# A minibinder at the surface of translation initiation factor IF-3

The target was translation initiation factor IF-3 from Bacteria candidate phyla.

Target sequence: MNNRIRAAKMLLIDEDGTSLGVQPLFSALAKSRERGLDLVEISPNNNPPVCKIMDFGKFKYEQEKKERENKQKSKNLELKEIRLSAKIGEHDLQIKANKAKELADKGHKILVSLKLHGRENIFVGRAIEVIKKFADMVGMDLLEQPKKLGNQIRVNLISRKEQKDAKTEDSQSER

Starting binder: QSFEEYYFRVIPADSEDDADDPDAIRFRLVINQGRAYLFRDDDDDDEREGYYFASDDYKGEEFVEFFRELYALQ

Here is the predicted structure of the unmutated complex.
Amino acid sequence: MNNRIRAAKMLLIDEDGTSLGVQPLFSALAKSRERGLDLVEISPNNNPPVCKIMDFGKFKYEQEKKERENKQKSKNLELKEIRLSAKIGEHDLQIKANKAKELADKGHKILVSLKLHGRENIFVGRAIEVIKKFADMVGMDLLEQPKKLGNQIRVNLISRKEQKDAKTEDSQSER
Amino acid sequence: QSFEEYYFRVIPADSEDDADDPDAIRFRLVINQGRAYLFRDDDDDDEREGYYFASDDYKGEEFVEFFRELYALQ
Repeated sequence: MNNRIRAAKMLLIDEDGTSLGVQPLFSALAKSRERGLDLVEISPNNNPPVCKIMDFGKFKYEQEKKERENKQKSKNLELKEIRLSAKIGEHDLQIKANKAKELADKGHKILVSLKLHGRENIFVGRAIEVIKKFADMVGMDLLEQPKKLGNQIRVNLISRKEQKDAKTEDSQSER
Repeated sequence: QSFEEYYFRVIPADSEDDADDPDAIRFRLVINQGRAYLFRDDDDDDEREGYYFASDDYKGEEFVEFFRELYALQ
């Protein structure tokens, strides 16, 4: 529910990185259209927002080309994000776990993220529990302690190292 | 270990709607352990597939530095 920005001001960055200073929205749009370029707005923590004029189609094309090249070189460079919510139901959680397992079996790296809404303190403990349960359902470990960044908690999954190199219990009773 | 996240949206040059176009394309740039991953931030947060580029190649890191610098402008 956002983005009714009329007469908004922004710090405008030209295509070459030069600052054009604070501009009203209509002026920034006019400038981008004159150049046949896109206006890219950086998301909401800036005041005023920062915008840059750029050819986003070229950027996207180069990004897609590089992604194709990376797939040819190594699957280990591909990161797949699985998004959870603190209130996710058991059925949906299992569906996402099956997806994550499929991706991991193909060699993809798995990033788990959980977006918090409303009262963060109430949801943080539950969110960590959901993430830990998810990792167990996938059969993987958390790479590190889940870290809250803003309103999200994120962590990479890592494969369990063969569950253990061996059971430490020797069947010593059968000697 | 660093995990950074940047949101941005793109208003295409050929759009005749104003900047409040609800169809503006939204992206999220994730920097994870020195690599950049570009995800499209669709309305359905639970089923998105990430765009991905990552490289020991400086070109990926140059894109990361570009957006990192842009985000830091105040």

Nothing was tested at the bench: every structure and every effect on binding is a model's prediction.

## The binder's strands and helix

The variant with R9E, R35P, L38I and Y52A had lower predicted affinity than the parent sequence, and no reliable pose. Binder Arg9 had formed a salt bridge with target Glu41, which glutamate would probably repel. Binder Arg35 and Tyr52 had rested against target Leu77, so several losses may have combined.

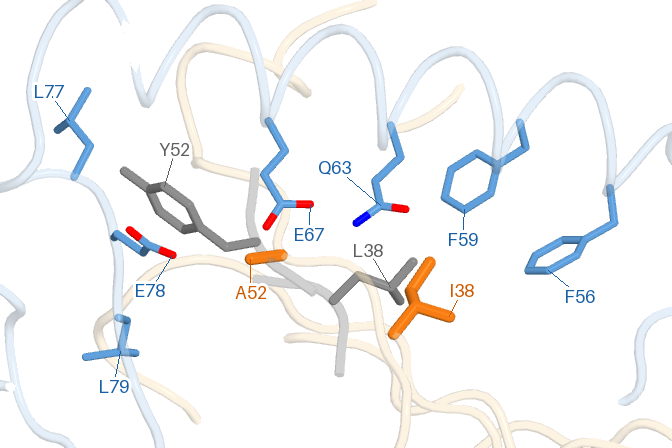
Y52A and L38I overlaid on the parent pose near target Phe56 and Leu77, with old side chains gray, new ones orange and target residues blue. Here and below, any dashes link polar atoms that lie close in one sampled model; the discussion ignores those that don't recur across predictions.

The E5Y and F66L variant was predicted to bind less strongly. Its placement was uncertain, but tyrosine could not keep binder Glu5's salt bridge with target Arg154, and leucine offered less surface than binder Phe66 had laid against target Lys52.

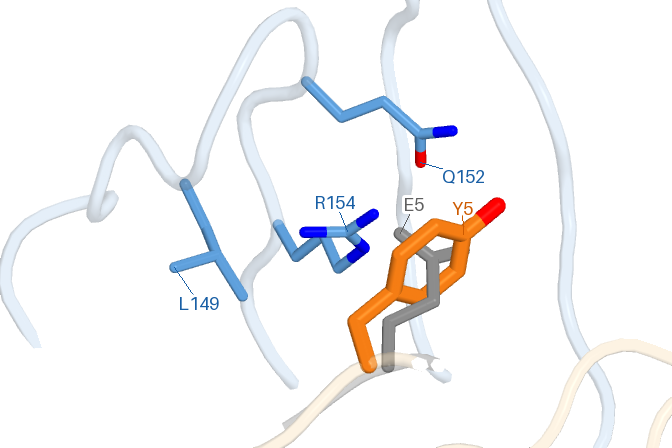
E5Y overlaid on the parent pose near target Gln152 and Arg154.

Following F39W, R48K, Y51R and A54P, the binder was predicted to bind more weakly. Binder Phe39 and Arg48 had both engaged target Glu81, while Ala54's backbone had hydrogen-bonded to target Asn70. Proline restricts the backbone, but without a dependable pose the cause stayed open.

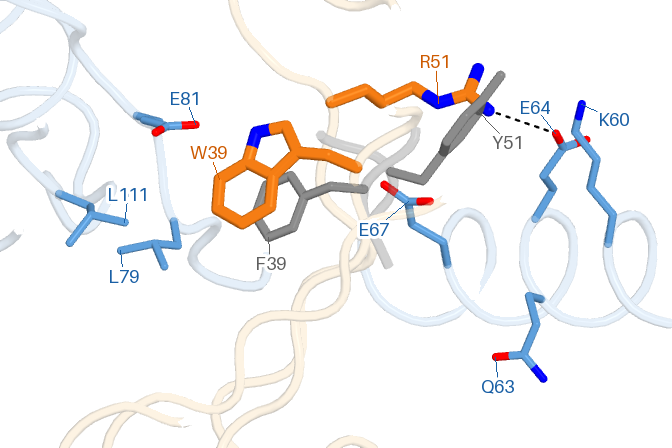
Y51R and F39W with target Glu64, Glu67 and Glu81.

Set against the parent sequence, the F53E and F66Q variant showed inferior modelled binding and no settled placement. Binder Phe53 and Phe66 had lain against target Gln63 and Lys52, and polar replacements may have covered these side chains less well.

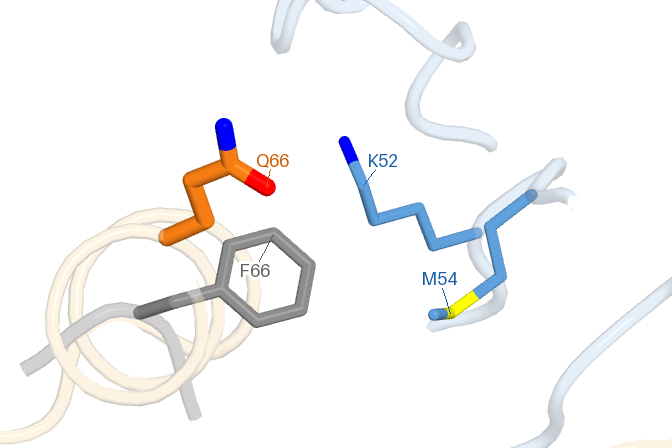
F66Q overlaid on the parent pose beside target Lys52 and Met54.

Together, I11V, S15A, R35E and F66Y were a predicted loss for binding, leaving the pose unresolved. Binder Ile11 had nestled against target Leu29 and Leu39, which the shorter valine might reach less easily. The swaps also altered binder residues that had met target Arg33, Leu77 and Lys52.

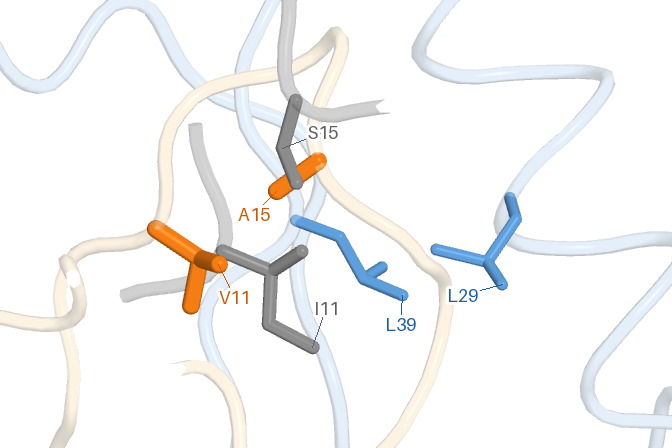
I11V and S15A overlaid on the parent pose, with target Leu29 and Leu39.

With E5L, F8D, A13S and A54V, computed binding was weaker than the parent's, and no convincing complex emerged. Binder Phe8 had occupied the hydrophobic patch of target Val40, Ile42 and Phe56. Burying aspartate there would be costly, though losing binder Glu5's charge could also have mattered.

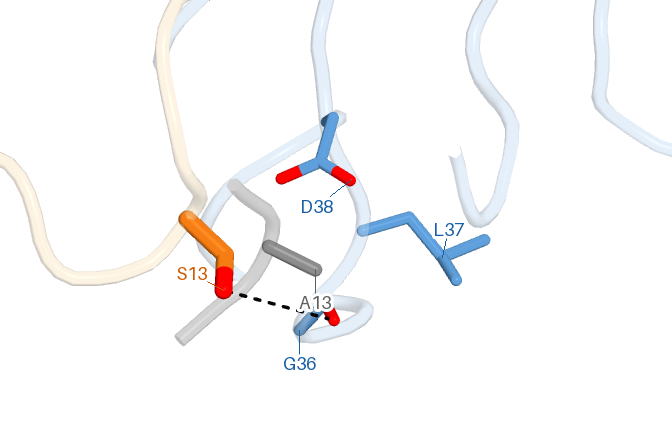
A13S beside target Gly36, Leu37 and Asp38.

Predicted affinity was lower for the variant with V10I, F27L, D46N and L73I, whose position was uncertain. Binder Val10 and Phe27 had both touched target Phe56, and Leu73 had met target Leu11, Ile13 and Val50. These swaps stayed hydrophobic but changed shape, while asparagine lacked the charge for binder Asp46's salt bridge with target Lys96.

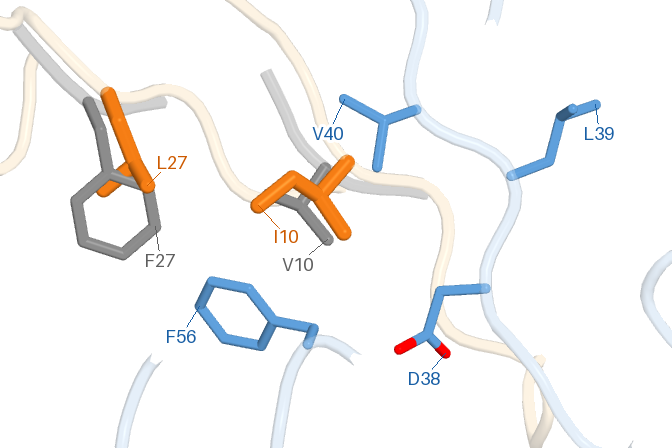
V10I and F27L near target Val40 and Phe56.

The F39M and D45I variant was expected to bind less strongly and could not be placed reliably. Flexible methionine may have been a poor substitute for binder Phe39's flat ring against target Glu81. Binder Asp45 had only grazed target Arg83.

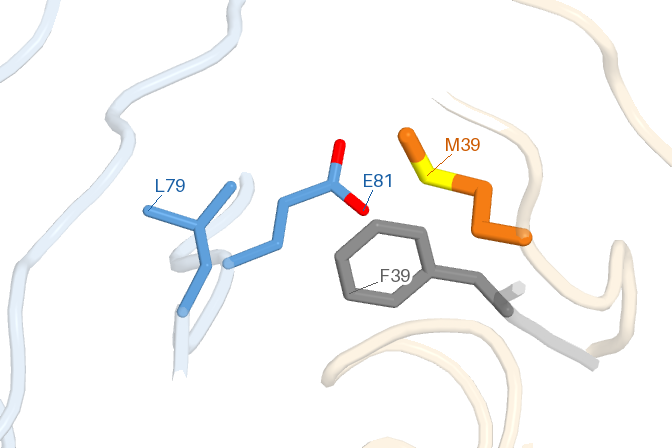
F39M overlaid on the parent pose beside target Leu79 and Glu81.

After I11G and Y51N, modelled binding weakened and the pose was undetermined. Glycine removed binder Ile11's side chain from target Leu29 and Leu39, and may have loosened the strand's backbone pairing with Leu39. Binder Tyr51 had made only glancing contacts.

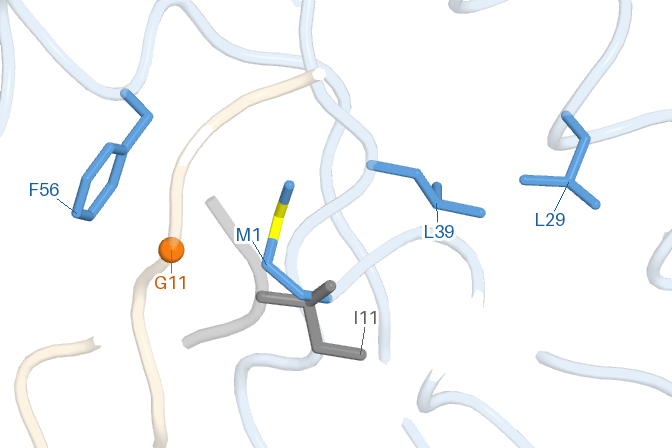
I11G near target Leu29 and Leu39.

Compared with the parent sequence, the R28A and F66Q variant was predicted to bind less well, without a trustworthy pose. Alanine removed binder Arg28's salt bridge to target Glu81, but also its unfavorable proximity to target Arg83 and Arg154. Binder Phe66 had again changed alongside another residue, so its role remained unproven.

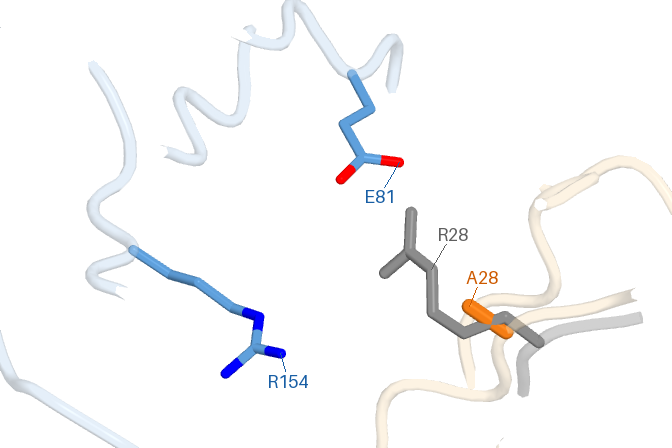
R28A overlaid on the parent pose near target Glu81 and Arg154.

## The fourth strand and nearby loops

The swaps E49T and Y51H were a large predicted gain for binding, and this variant became the parent sequence. Binder Glu49 had lacked a steady contact, whereas Thr49 lay against target Glu78 and Lys80 and hydrogen-bonded to the latter. Binder His51 replaced tyrosine's faint contacts with a hydrogen bond to target Glu78.

Both residues plausibly suited this charged stretch, and removing glutamate may have eased repulsion from target Glu78. The pose also shifted: binder Pro22, Asn32 and Gln33 gained contacts with target Leu29, Leu79 and Leu143, respectively, while binder Ala54 lost its bond to target Asn70. Neither swap could be credited alone.

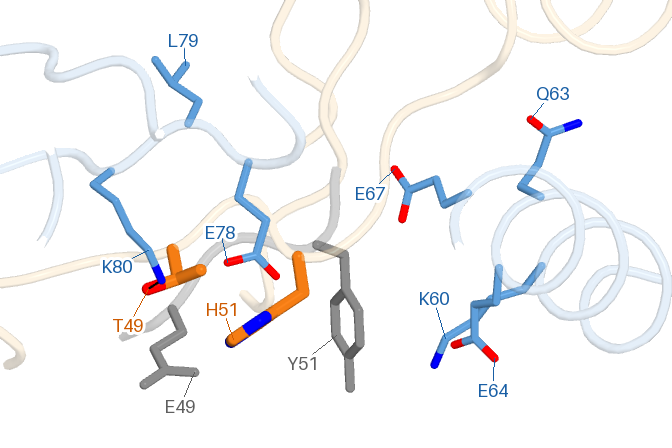
Y51H and E49T near target Glu78 and Lys80.

With L38Y and Q74L, the binder was computed to bind more weakly than its new parent. Binder Leu38 had only brushed target Phe56, whereas Tyr38 met target Lys60 and hydrogen-bonded to Glu64. Binder Leu74 lost most of glutamine's contact with target Asn46. That loss may have outweighed the additions, though the contacts did not settle it.

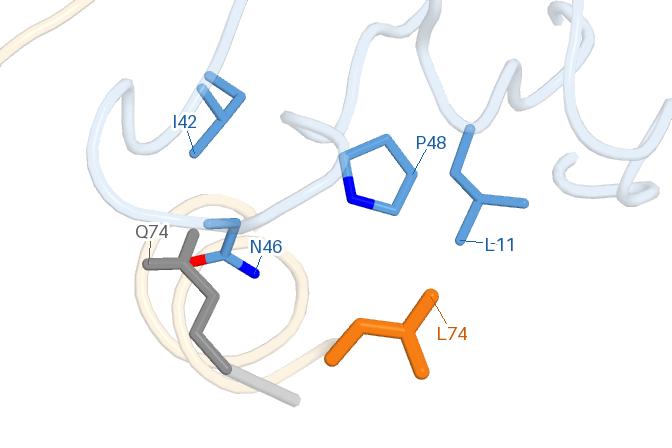
Q74L near target Ile42 and Asn46.

The A13E and N32K variant had far lower predicted affinity and no credible pose. Binder Ala13 had sat against target Gly36 and Leu37, its backbone bonded to Asp38, where glutamate could bring crowding and repulsion. Lysine might also have disrupted binder Asn32's contact with target Leu79 and hydrogen bond to Asn156.

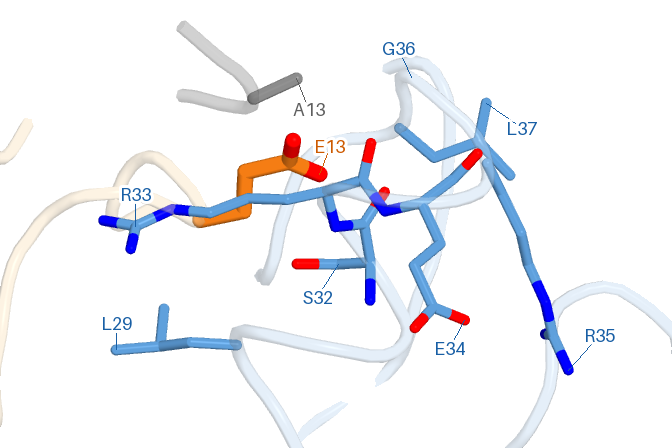
A13E overlaid on the parent pose near target Gly36 and Leu37.

## The first and fourth strands

The variant with V10W, E47Y, R48K and Y52P was predicted to bind more strongly, and was carried forward. Binder Trp10 kept valine's contacts with target Asp38 and Phe56, reached Gly57 and hydrogen-bonded to Asp38, as suits a broad ring bearing a donor. Binder Tyr47 retained glutamate's contact with target Ile82 but exchanged Leu103 for Lys96 and Lys99, whose long side chains can lie against a ring.

Binder Pro52 settled against target Leu77 and Glu78, where tyrosine had merely skimmed Glu67. Binder Lys48 preserved the backbone pairing with target Glu81 but still held a positive charge near target Arg83.

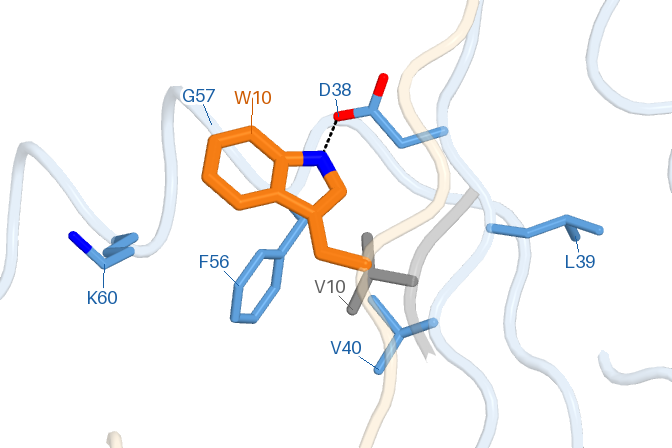
V10W beside target Asp38, Phe56 and Gly57.

Following the reversions W10V and Y47E, predicted binding was far weaker and the pose became unreliable. The binder had given up both Trp10's hold on target Asp38 and Gly57 and Tyr47's ring against the target lysines, suggesting that at least one mattered greatly.

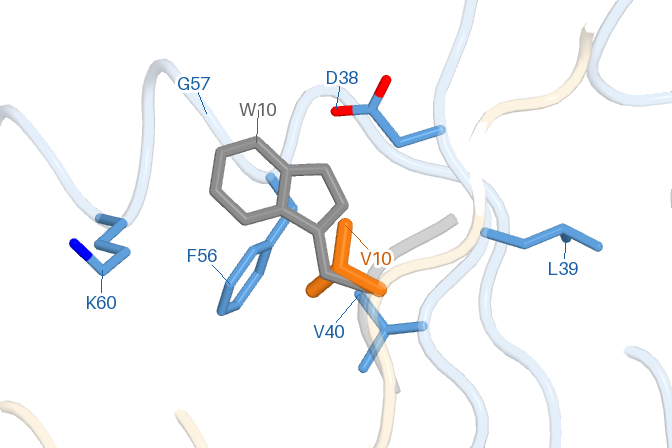
W10V overlaid on the parent pose near target Asp38 and Phe56.

Against the same parent, the W10V and K48L variant showed far inferior modelled binding, again without a secure pose. Binder Tyr47 was present this time, so suspicion fell on the shared loss of Trp10, although valine had served in earlier parents.

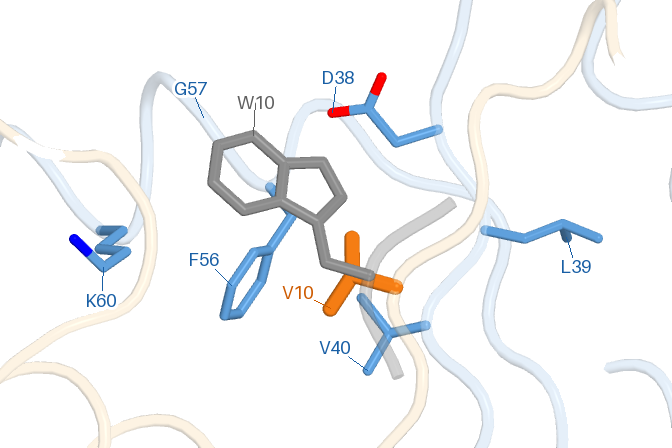
W10V overlaid on the parent pose beside target Phe56 and Gly57.

The pair Y47E and K48L was a predicted loss for binding, though a smaller one. Binder Glu47 still touched target Ile82 and Lys99 but lost Lys96. Binder Leu48 kept the backbone pairing and lay against target Glu81 and Arg83 without lysine's repulsion. Since either swap had fared much worse alongside W10V, Trp10 appeared especially important in this setting.

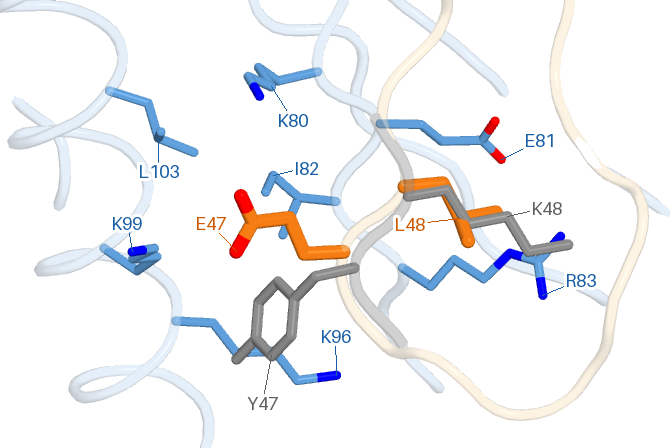
Y47E and K48L near target Glu81, Ile82, Arg83 and Lys96.

With R40E and K48L, the binder was predicted to bind more strongly than the parent sequence, and both swaps were kept. Binder Leu48 again lay against target Glu81 and Arg83, probably benefiting from its lack of charge. Binder position 40 had no steady contact before or after, so any effect there was presumably indirect. The contrast with the preceding variant suggested that Tyr47 was worth retaining, although R40E clouded the comparison.

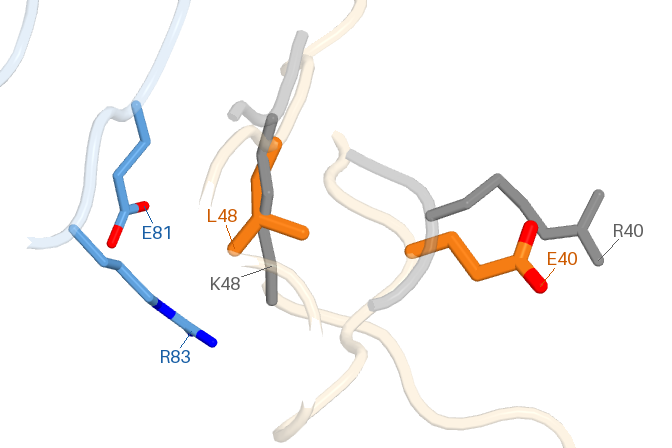
K48L and R40E, with target Glu81 and Arg83.

## The whole interface

This last variant was the best overall, with a confidently modelled interface and far stronger predicted binding than the start. It carried V10W, R40E, E47Y, R48L, E49T, Y51H and Y52P.

Final binder: QSFEEYYFRWIPADSEDDADDPDAIRFRLVINQGRAYLFEDDDDDDYLTGHPFASDDYKGEEFVEFFRELYALQ

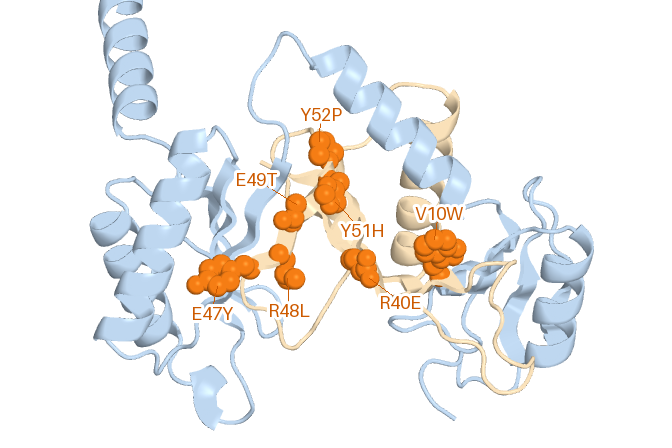
The final complex, with the target pale blue, the binder pale orange and side chains that differ from the start as orange spheres.

The predictions favored two binder strands pairing with the target's backbone. On the first, they favored hydrophobic Phe8 and Ile11, Arg9 opposite target Glu41, and especially Trp10 against target Asp38, Phe56 and Gly57, with small Ala13 just beyond. On the fourth, they favored aromatic Tyr47 by target Ile82 and Lys96, uncharged Leu48 beside target Arg83, hydrogen-bonding Thr49 and His51 toward target Lys80 and Glu78, and compact Pro52 against target Leu77. The binder's helix added hydrophobic cover over target Ile42 through Phe66, Phe67, Leu70 and Tyr71.

The predictions argued against shrinking binder positions 10 and 11, adding charge at 8, 13 or 32, and leaving a positive side chain at 48. Because every variant combined swaps, these preferences for individual positions remained inferences.